Engineer: The target is a DUF3828 domain-containing protein: MRLVPLAASLFLALTGLANAQAYDTPQDLLEAFYEPYVSGEFYEDESPFRSAALQALYDADADSTPAGEMGALSFDPYIDGQDYELTDFVIGEPQIDGDTAIVDVDFRNFGAARHLTYDLVFEDGGWRIDDVVSTNPENQYRLSEIFAGAASIAN

The starting minibinder is: NIFFDLKNPKNLELAKEFIKKAKEKGYSLKEIKKIPKNKELKEFARKFLKEYFEKIDGKAPFVIKEFFKGVVEVAKEIEKEQ

Predicted complex (target, then binder):
Amino acid sequence: MRLVPLAASLFLALTGLANAQAYDTPQDLLEAFYEPYVSGEFYEDESPFRSAALQALYDADADSTPAGEMGALSFDPYIDGQDYELTDFVIGEPQIDGDTAIVDVDFRNFGAARHLTYDLVFEDGGWRIDDVVSTNPENQYRLSEIFAGAASIAN
Amino acid sequence: NIFFDLKNPKNLELAKEFIKKAKEKGYSLKEIKKIPKNKELKEFARKFLKEYFEKIDGKAPFVIKEFFKGVVEVAKEIEKEQ
Repeated sequence: MRLVPLAASLFLALTGLANAQAYDTPQDLLEAFYEPYVSGEFYEDESPFRSAALQALYDADADSTPAGEMGALSFDPYIDGQDYELTDFVIGEPQIDGDTAIVDVDFRNFGAARHLTYDLVFEDGGWRIDDVVSTNPENQYRLSEIFAGAASIAN
Repeated sequence: NIFFDLKNPKNLELAKEFIKKAKEKGYSLKEIKKIPKNKELKEFARKFLKEYFEKIDGKAPFVIKEFFKGVVEVAKEIEKEQ
């Protein structure tokens, strides 16, 4: 199932919390993660969607960022932008290898085409986001490398 | 920094100014706390931020959802004092 019916995604958002730990498939994880982006909303806490490794990168960045200085991120890496109005959201077919998966996600953000590739891992009973990659010629990135670059500068 | 840290007094002041403007437009604190689900209020916030940063020849360093989270937090704190 590559497209999320709006009604199903809306049901998850209306229950107030994403159950990231219970996501049995890569598709279910990414459907739940993106549901607020598609509906124009947001989760208060996105950490349940992250692998332990990715969350550790977020935590280290927060801990090493002096007051008044910039942390590692200067844009939202999950929508490749500062703001969002998503249309045409599609989750590609997962390439699963044991407890890891690679999944492409395509959408338009304010009409601009975006293509992201997710590295996912299965841990603690559910699929989690481990990394995200953009090959957009105007903004190429790997999230873990953004954090690694900032950590090098802070030292 | 894409995060909207309320320990930064400029960010706290900006959130309070937005809430003041929203209340002048007729929104209650309860409605402001529901900004994630209110498209009209979010659009008002986008216009507010655009106007604010244009006046100082700057750009918002934070992403929009982090501003909304900060506004909700400040609205909750104001409500506790009432």

Analyst: Every structure and binding effect here is a computer prediction, not a measurement.

Engineer: The first round is V63P. The binder's Val63 lies in a loop against target Phe75, Asp76 and Gln82. What happens?

Analyst: It is a large predicted gain and becomes the reference. Pro63 keeps the contacts with Phe75 and Asp76, and the binder shifts. Its Ile2 leaves target residues 73–75 for a backbone hydrogen bond with Gly71, its Phe3 meets target Leu73, and its Asp5 bonds to target Gly68. Proline may stiffen the loop in a shape that favors this seating.

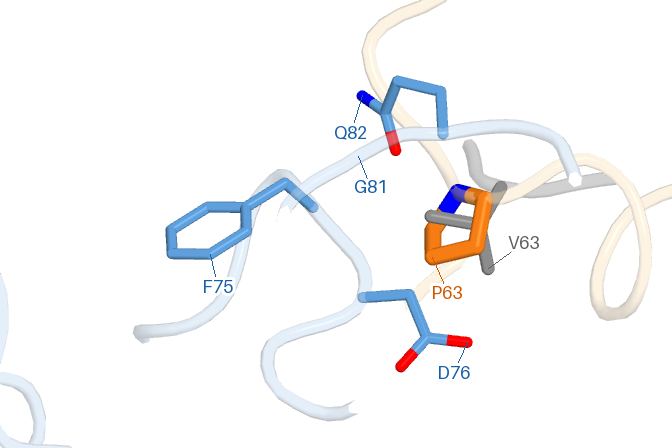
V63P beside target Phe75, Asp76 and Gln82, with the old side chain gray, the new one orange and target residues blue. Dashes in these pictures mark polar contacts in a single prediction; the text follows the consensus of the predictions, so the two can differ.

Engineer: What about F3L, at the loop residue resting on target Leu73?

Analyst: It is predicted to bind more weakly. Leucine still reaches Leu73, but binder Ile2 loses its bond to target Gly71, suggesting a less settled N-terminus.

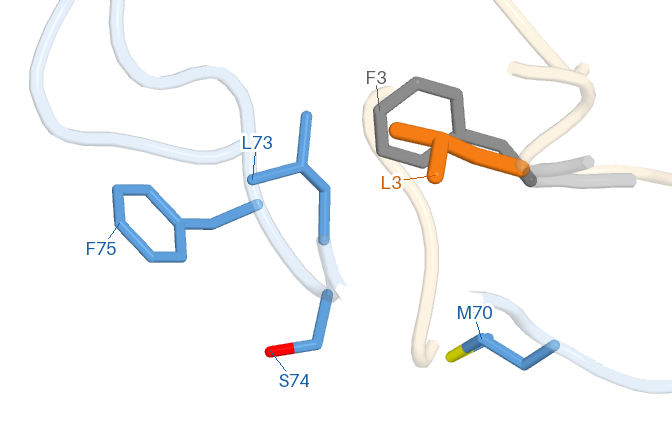
F3L with target Met70, Leu73, Ser74 and Phe75.

Engineer: And I2E? Besides bonding to target Gly71, this loop isoleucine touches Ala62.

Analyst: That is inferior by the score. Glutamate stays against Ala62, but the backbone bond goes. A charged group probably suits this small nonpolar contact poorly.

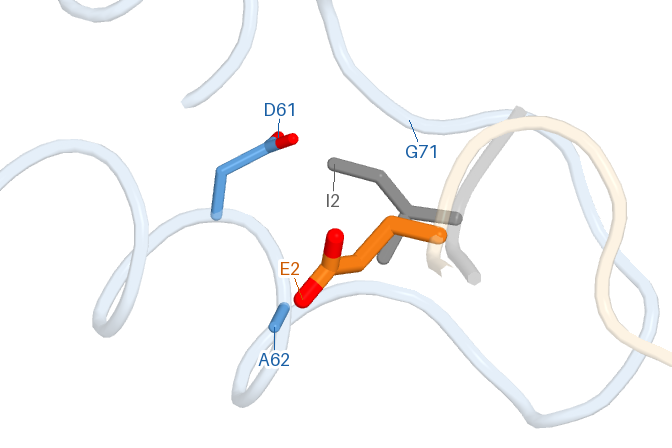
I2E with target Asp61, Ala62 and Gly71.

Engineer: A60I changes a loop alanine that only grazes target Gln82. How does it fare?

Analyst: It brings a predicted loss. Its backbone now bonds to Gln82, and binder Ile2, Phe3 and Ile64 add contacts, while binder Pro36 and Pro61 lose target Glu41 and Met70, respectively. The bulk may displace the loop.

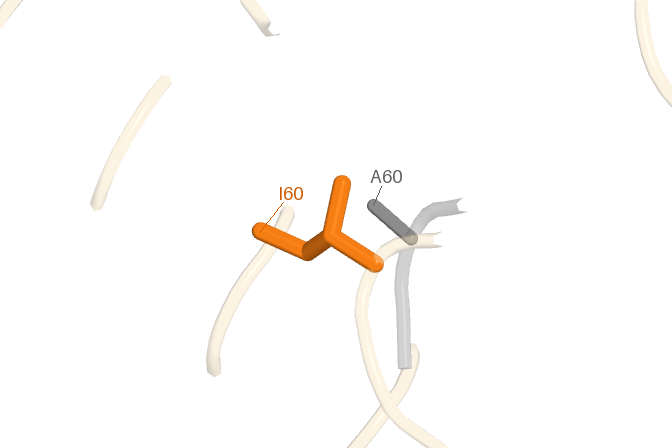
A60I, with no target residue close enough to be drawn.

Engineer: In helix 3, binder Arg46 lies against target Asp83 and forms a salt bridge with it. What does R46G do?

Analyst: The predicted loss is large. The binder can no longer be placed reliably, so there are no new contacts to describe. Glycine removes the charge pairing and may also weaken the helix.

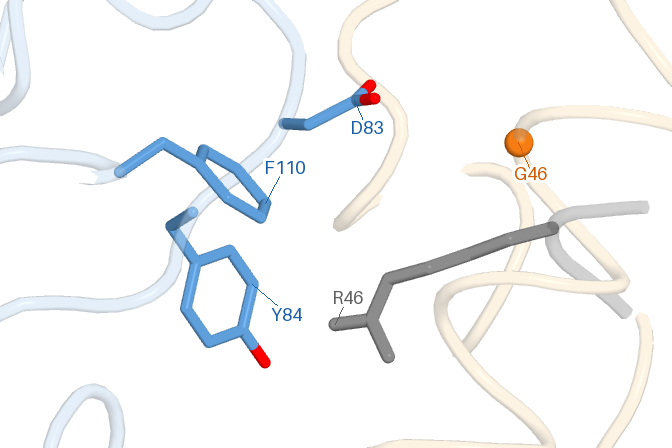
R46G with target Asp83, Tyr84 and Phe110.

Engineer: Next is N8L. This loop asparagine sits on target Gly68 and hydrogen-bonds to its backbone.

Analyst: The design is predicted to bind much more weakly. Leucine hardly reaches Gly68, and the bonds from binder Ile2 and Asp5 vanish too. Its side chain cannot hydrogen-bond, which likely loosens the whole segment.

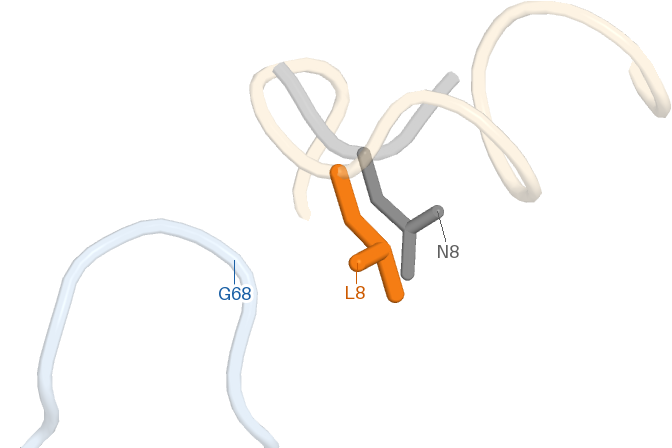
N8L with target Gly68.

Engineer: How about F3Q, replacing the ring on target Leu73 with an amide?

Analyst: It is predicted to bind more tightly, so the reference is now V63P+F3Q. Gln3 still touches Leu73 and hydrogen-bonds to the backbones of target Leu73 and Phe75, although binder Pro61 eases off target Met70. The amide seems to satisfy exposed backbone groups that neither phenylalanine nor leucine can.

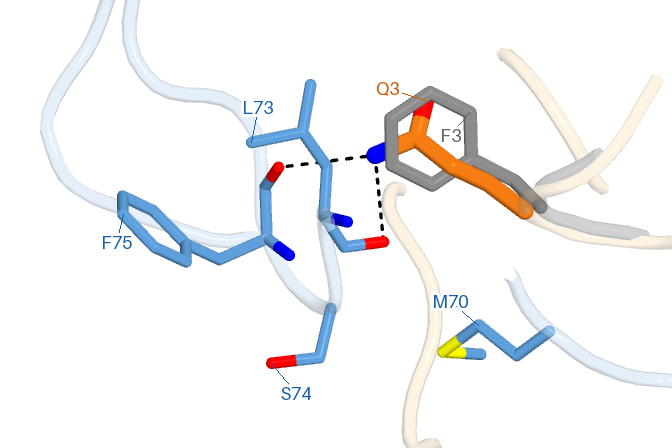
F3Q with target Met70, Leu73, Ser74 and Phe75.

Engineer: K65R is in helix 4. The lysine hydrogen-bonds to target Tyr37, lies against Phe42 and Tyr84, and forms salt bridges with Glu46 and Asp76.

Analyst: By the score, it is inferior to the reference. Arginine keeps the Glu46 bridge and touches all three rings, but loses the Tyr37 bond and Asp76 bridge. Its broader tip apparently fits these partners less well, despite the same charge.

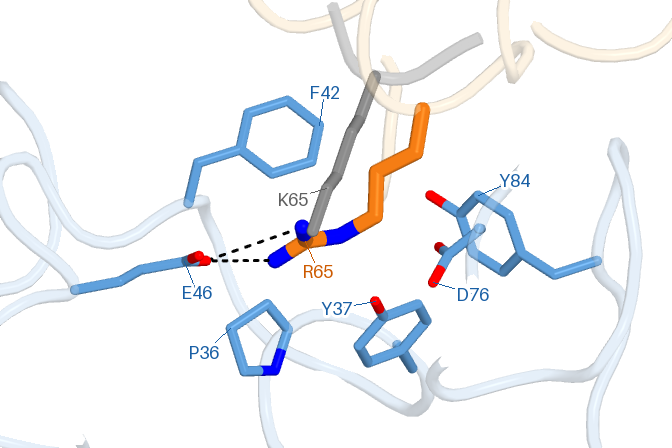
K65R with target Tyr37, Phe42, Glu46, Asp76 and Tyr84.

Engineer: What does P63I do, where the loop proline meets target Phe75 and Asp76?

Analyst: Weaker binding is predicted. Isoleucine holds both contacts and its neighbors gain others with target Gln82, but binder Gln3 loses its bond to Phe75. Since valine also trails proline, loop shape may matter more than nonpolar bulk.

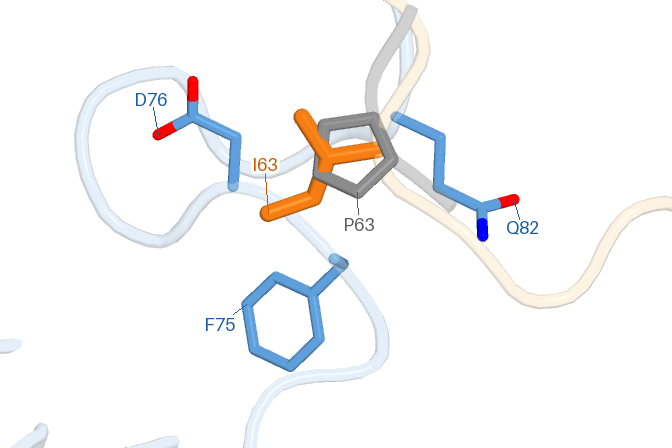
P63I with target Phe75, Asp76 and Gln82.

Engineer: And K65H, at the lysine bridging target Glu46 and Asp76?

Analyst: That gives a large predicted loss. Histidine touches target Phe42 and hydrogen-bonds to Asp76, but both salt bridges and the bond to target Tyr37 disappear. It is probably too short, and is mostly uncharged at neutral pH.

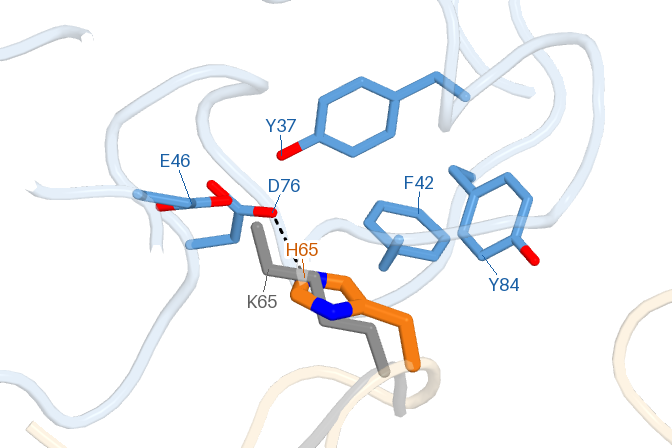
K65H with target Tyr37, Phe42, Glu46, Asp76 and Tyr84.

Engineer: A60E puts an acid in place of the alanine skimming target Gln82. The result?

Analyst: It is far inferior by the score. A backbone bond to Gln82 appears, but binder Phe68 and Lys69 leave target Phe42, and binder Lys42 loses its bond to target Gly40. Size or charge may disturb the wider fit.

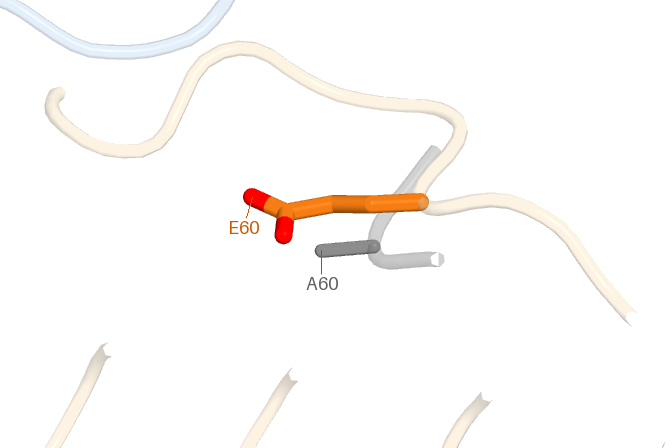
A60E, with no target residue near enough to show.

Engineer: What about A60S, at that same light contact with target Gln82?

Analyst: Predicted binding is essentially unchanged, and the reference keeps alanine. Serine makes the same backbone bond as isoleucine and glutamate, so that bond seems to be worth little. Staying small appears to matter more.

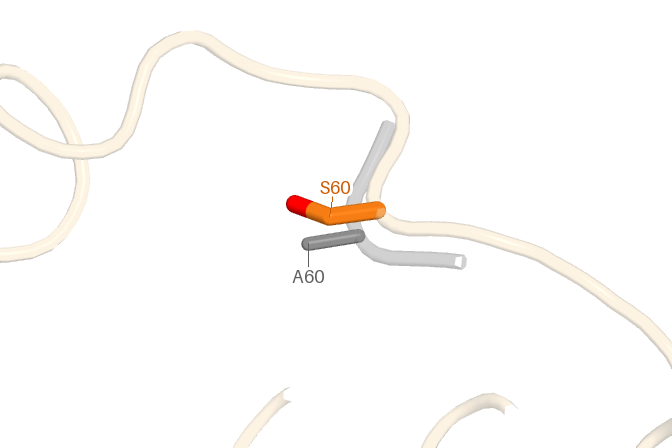
A60S, with no target residue within drawing range.

Engineer: Next door, binder Pro61 only brushes target Met70, Ser74 and Gln82. How does P61A do?

Analyst: It is predicted to bind far more weakly. Alanine's contacts are similarly faint, yet binder Gln3 loses its bond to target Phe75, and binder Asp5 leaves target Gly68. Proline may act indirectly, by holding the loop's shape.

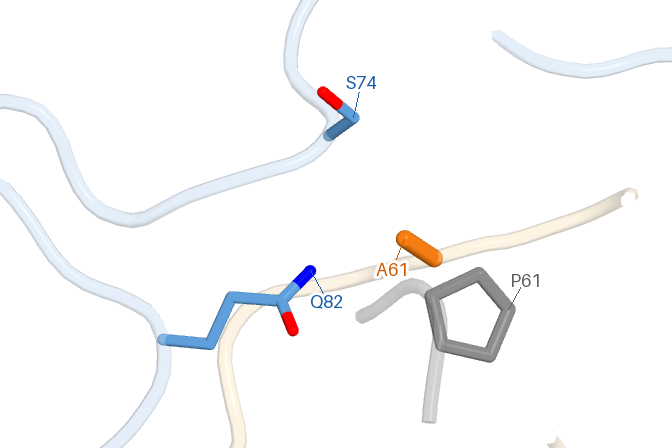
P61A with target Ser74 and Gln82.

Engineer: Now I64R, in helix 4. The isoleucine touches target Asp83 and shares a backbone hydrogen bond with Gln82.

Analyst: A large loss is predicted. Arginine keeps both interactions, so its own contacts don't explain this. Binder Arg46 no longer nestles against Asp83, which might reflect crowding between two positive side chains.

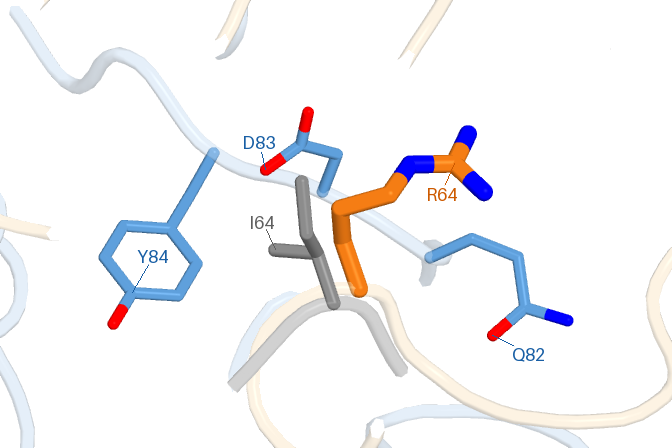
I64R with target Gln82, Asp83 and Tyr84.

Engineer: What happens with N8Y, at the asparagine bonded to target Gly68?

Analyst: The score rates it far inferior. Tyrosine lies on target Ala67 and Gly68 without the hydrogen bond, the binder shifts, and its Asp5 lets go of Gly68. As with leucine, the likely problem is losing a compact hydrogen-bond donor.

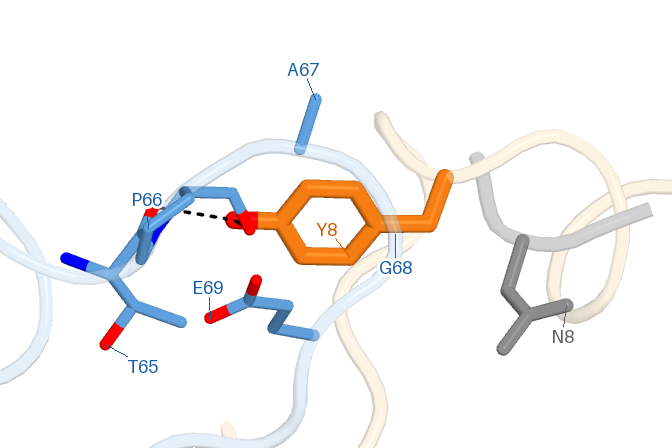
N8Y with target Thr65, Ala67, Gly68 and Glu69.

Engineer: And I2F? In the reference, this isoleucine touches target Ala62 and Gly71, with a backbone bond to the latter.

Analyst: Much weaker binding is predicted. Phenylalanine retains only Ala62. The ring may be too bulky to let the two backbones meet, so being nonpolar seems insufficient here.

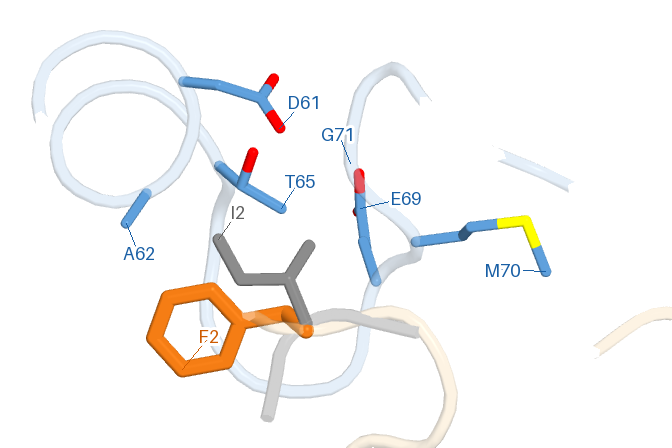
I2F with target Asp61, Ala62, Met70 and Gly71.

Engineer: K42E changes a helix 3 lysine that hydrogen-bonds to the backbone of target Gly40. What follows?

Analyst: A large predicted loss. Glutamate loses that bond and just grazes target Tyr84, while binder Phe68 and Lys69 come off target Phe42. A carboxylate cannot donate to a backbone carbonyl, and this acidic surface probably repels it.

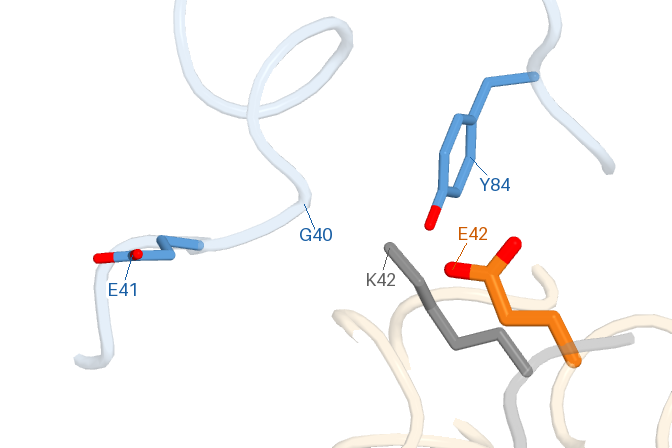
K42E with target Gly40, Glu41 and Tyr84.

Engineer: Which design is best overall?

Analyst: V63P+F3Q, which has a confidently modelled interface and is predicted to bind far more tightly than the start: NIQFDLKNPKNLELAKEFIKKAKEKGYSLKEIKKIPKNKELKEFARKFLKEYFEKIDGKAPFPIKEFFKGVVEVAKEIEKEQ

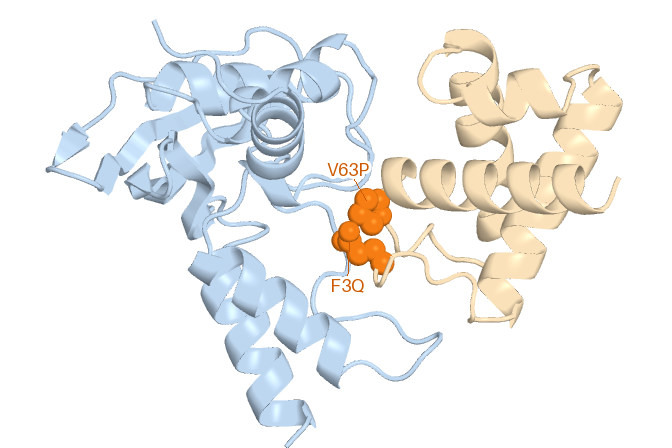
The final complex, with the target pale blue, the binder pale orange and the side chains changed by V63P+F3Q as orange spheres.

Engineer: So what does this target want from a binder?

Analyst: The predictions favor positive side chains in specific places on its acidic face. Binder Lys65 sits between target Glu46, Asp76 and Tyr37, binder Arg46 pairs with target Asp83, and binder Lys42 reaches the backbone of target Gly40. Binder Phe68 and Lys69 cover target Phe42, though no edit tests them directly.

They also favor hydrogen bonds to the target's loop backbone, through the amides of binder Gln3 and Asn8 and the main chains of binder Ile2 and Ile64. Prolines are preferred at binder positions 61 and 63, probably for shape, along with a small residue at 60.

In the binder, they disfavor acids at 2, 42 and 60, aromatic rings at 2 and 8, leucine at 3 and 8, and glycine at 46. Positive charge alone is not enough either, since arginine at 64 or 65 is a predicted loss.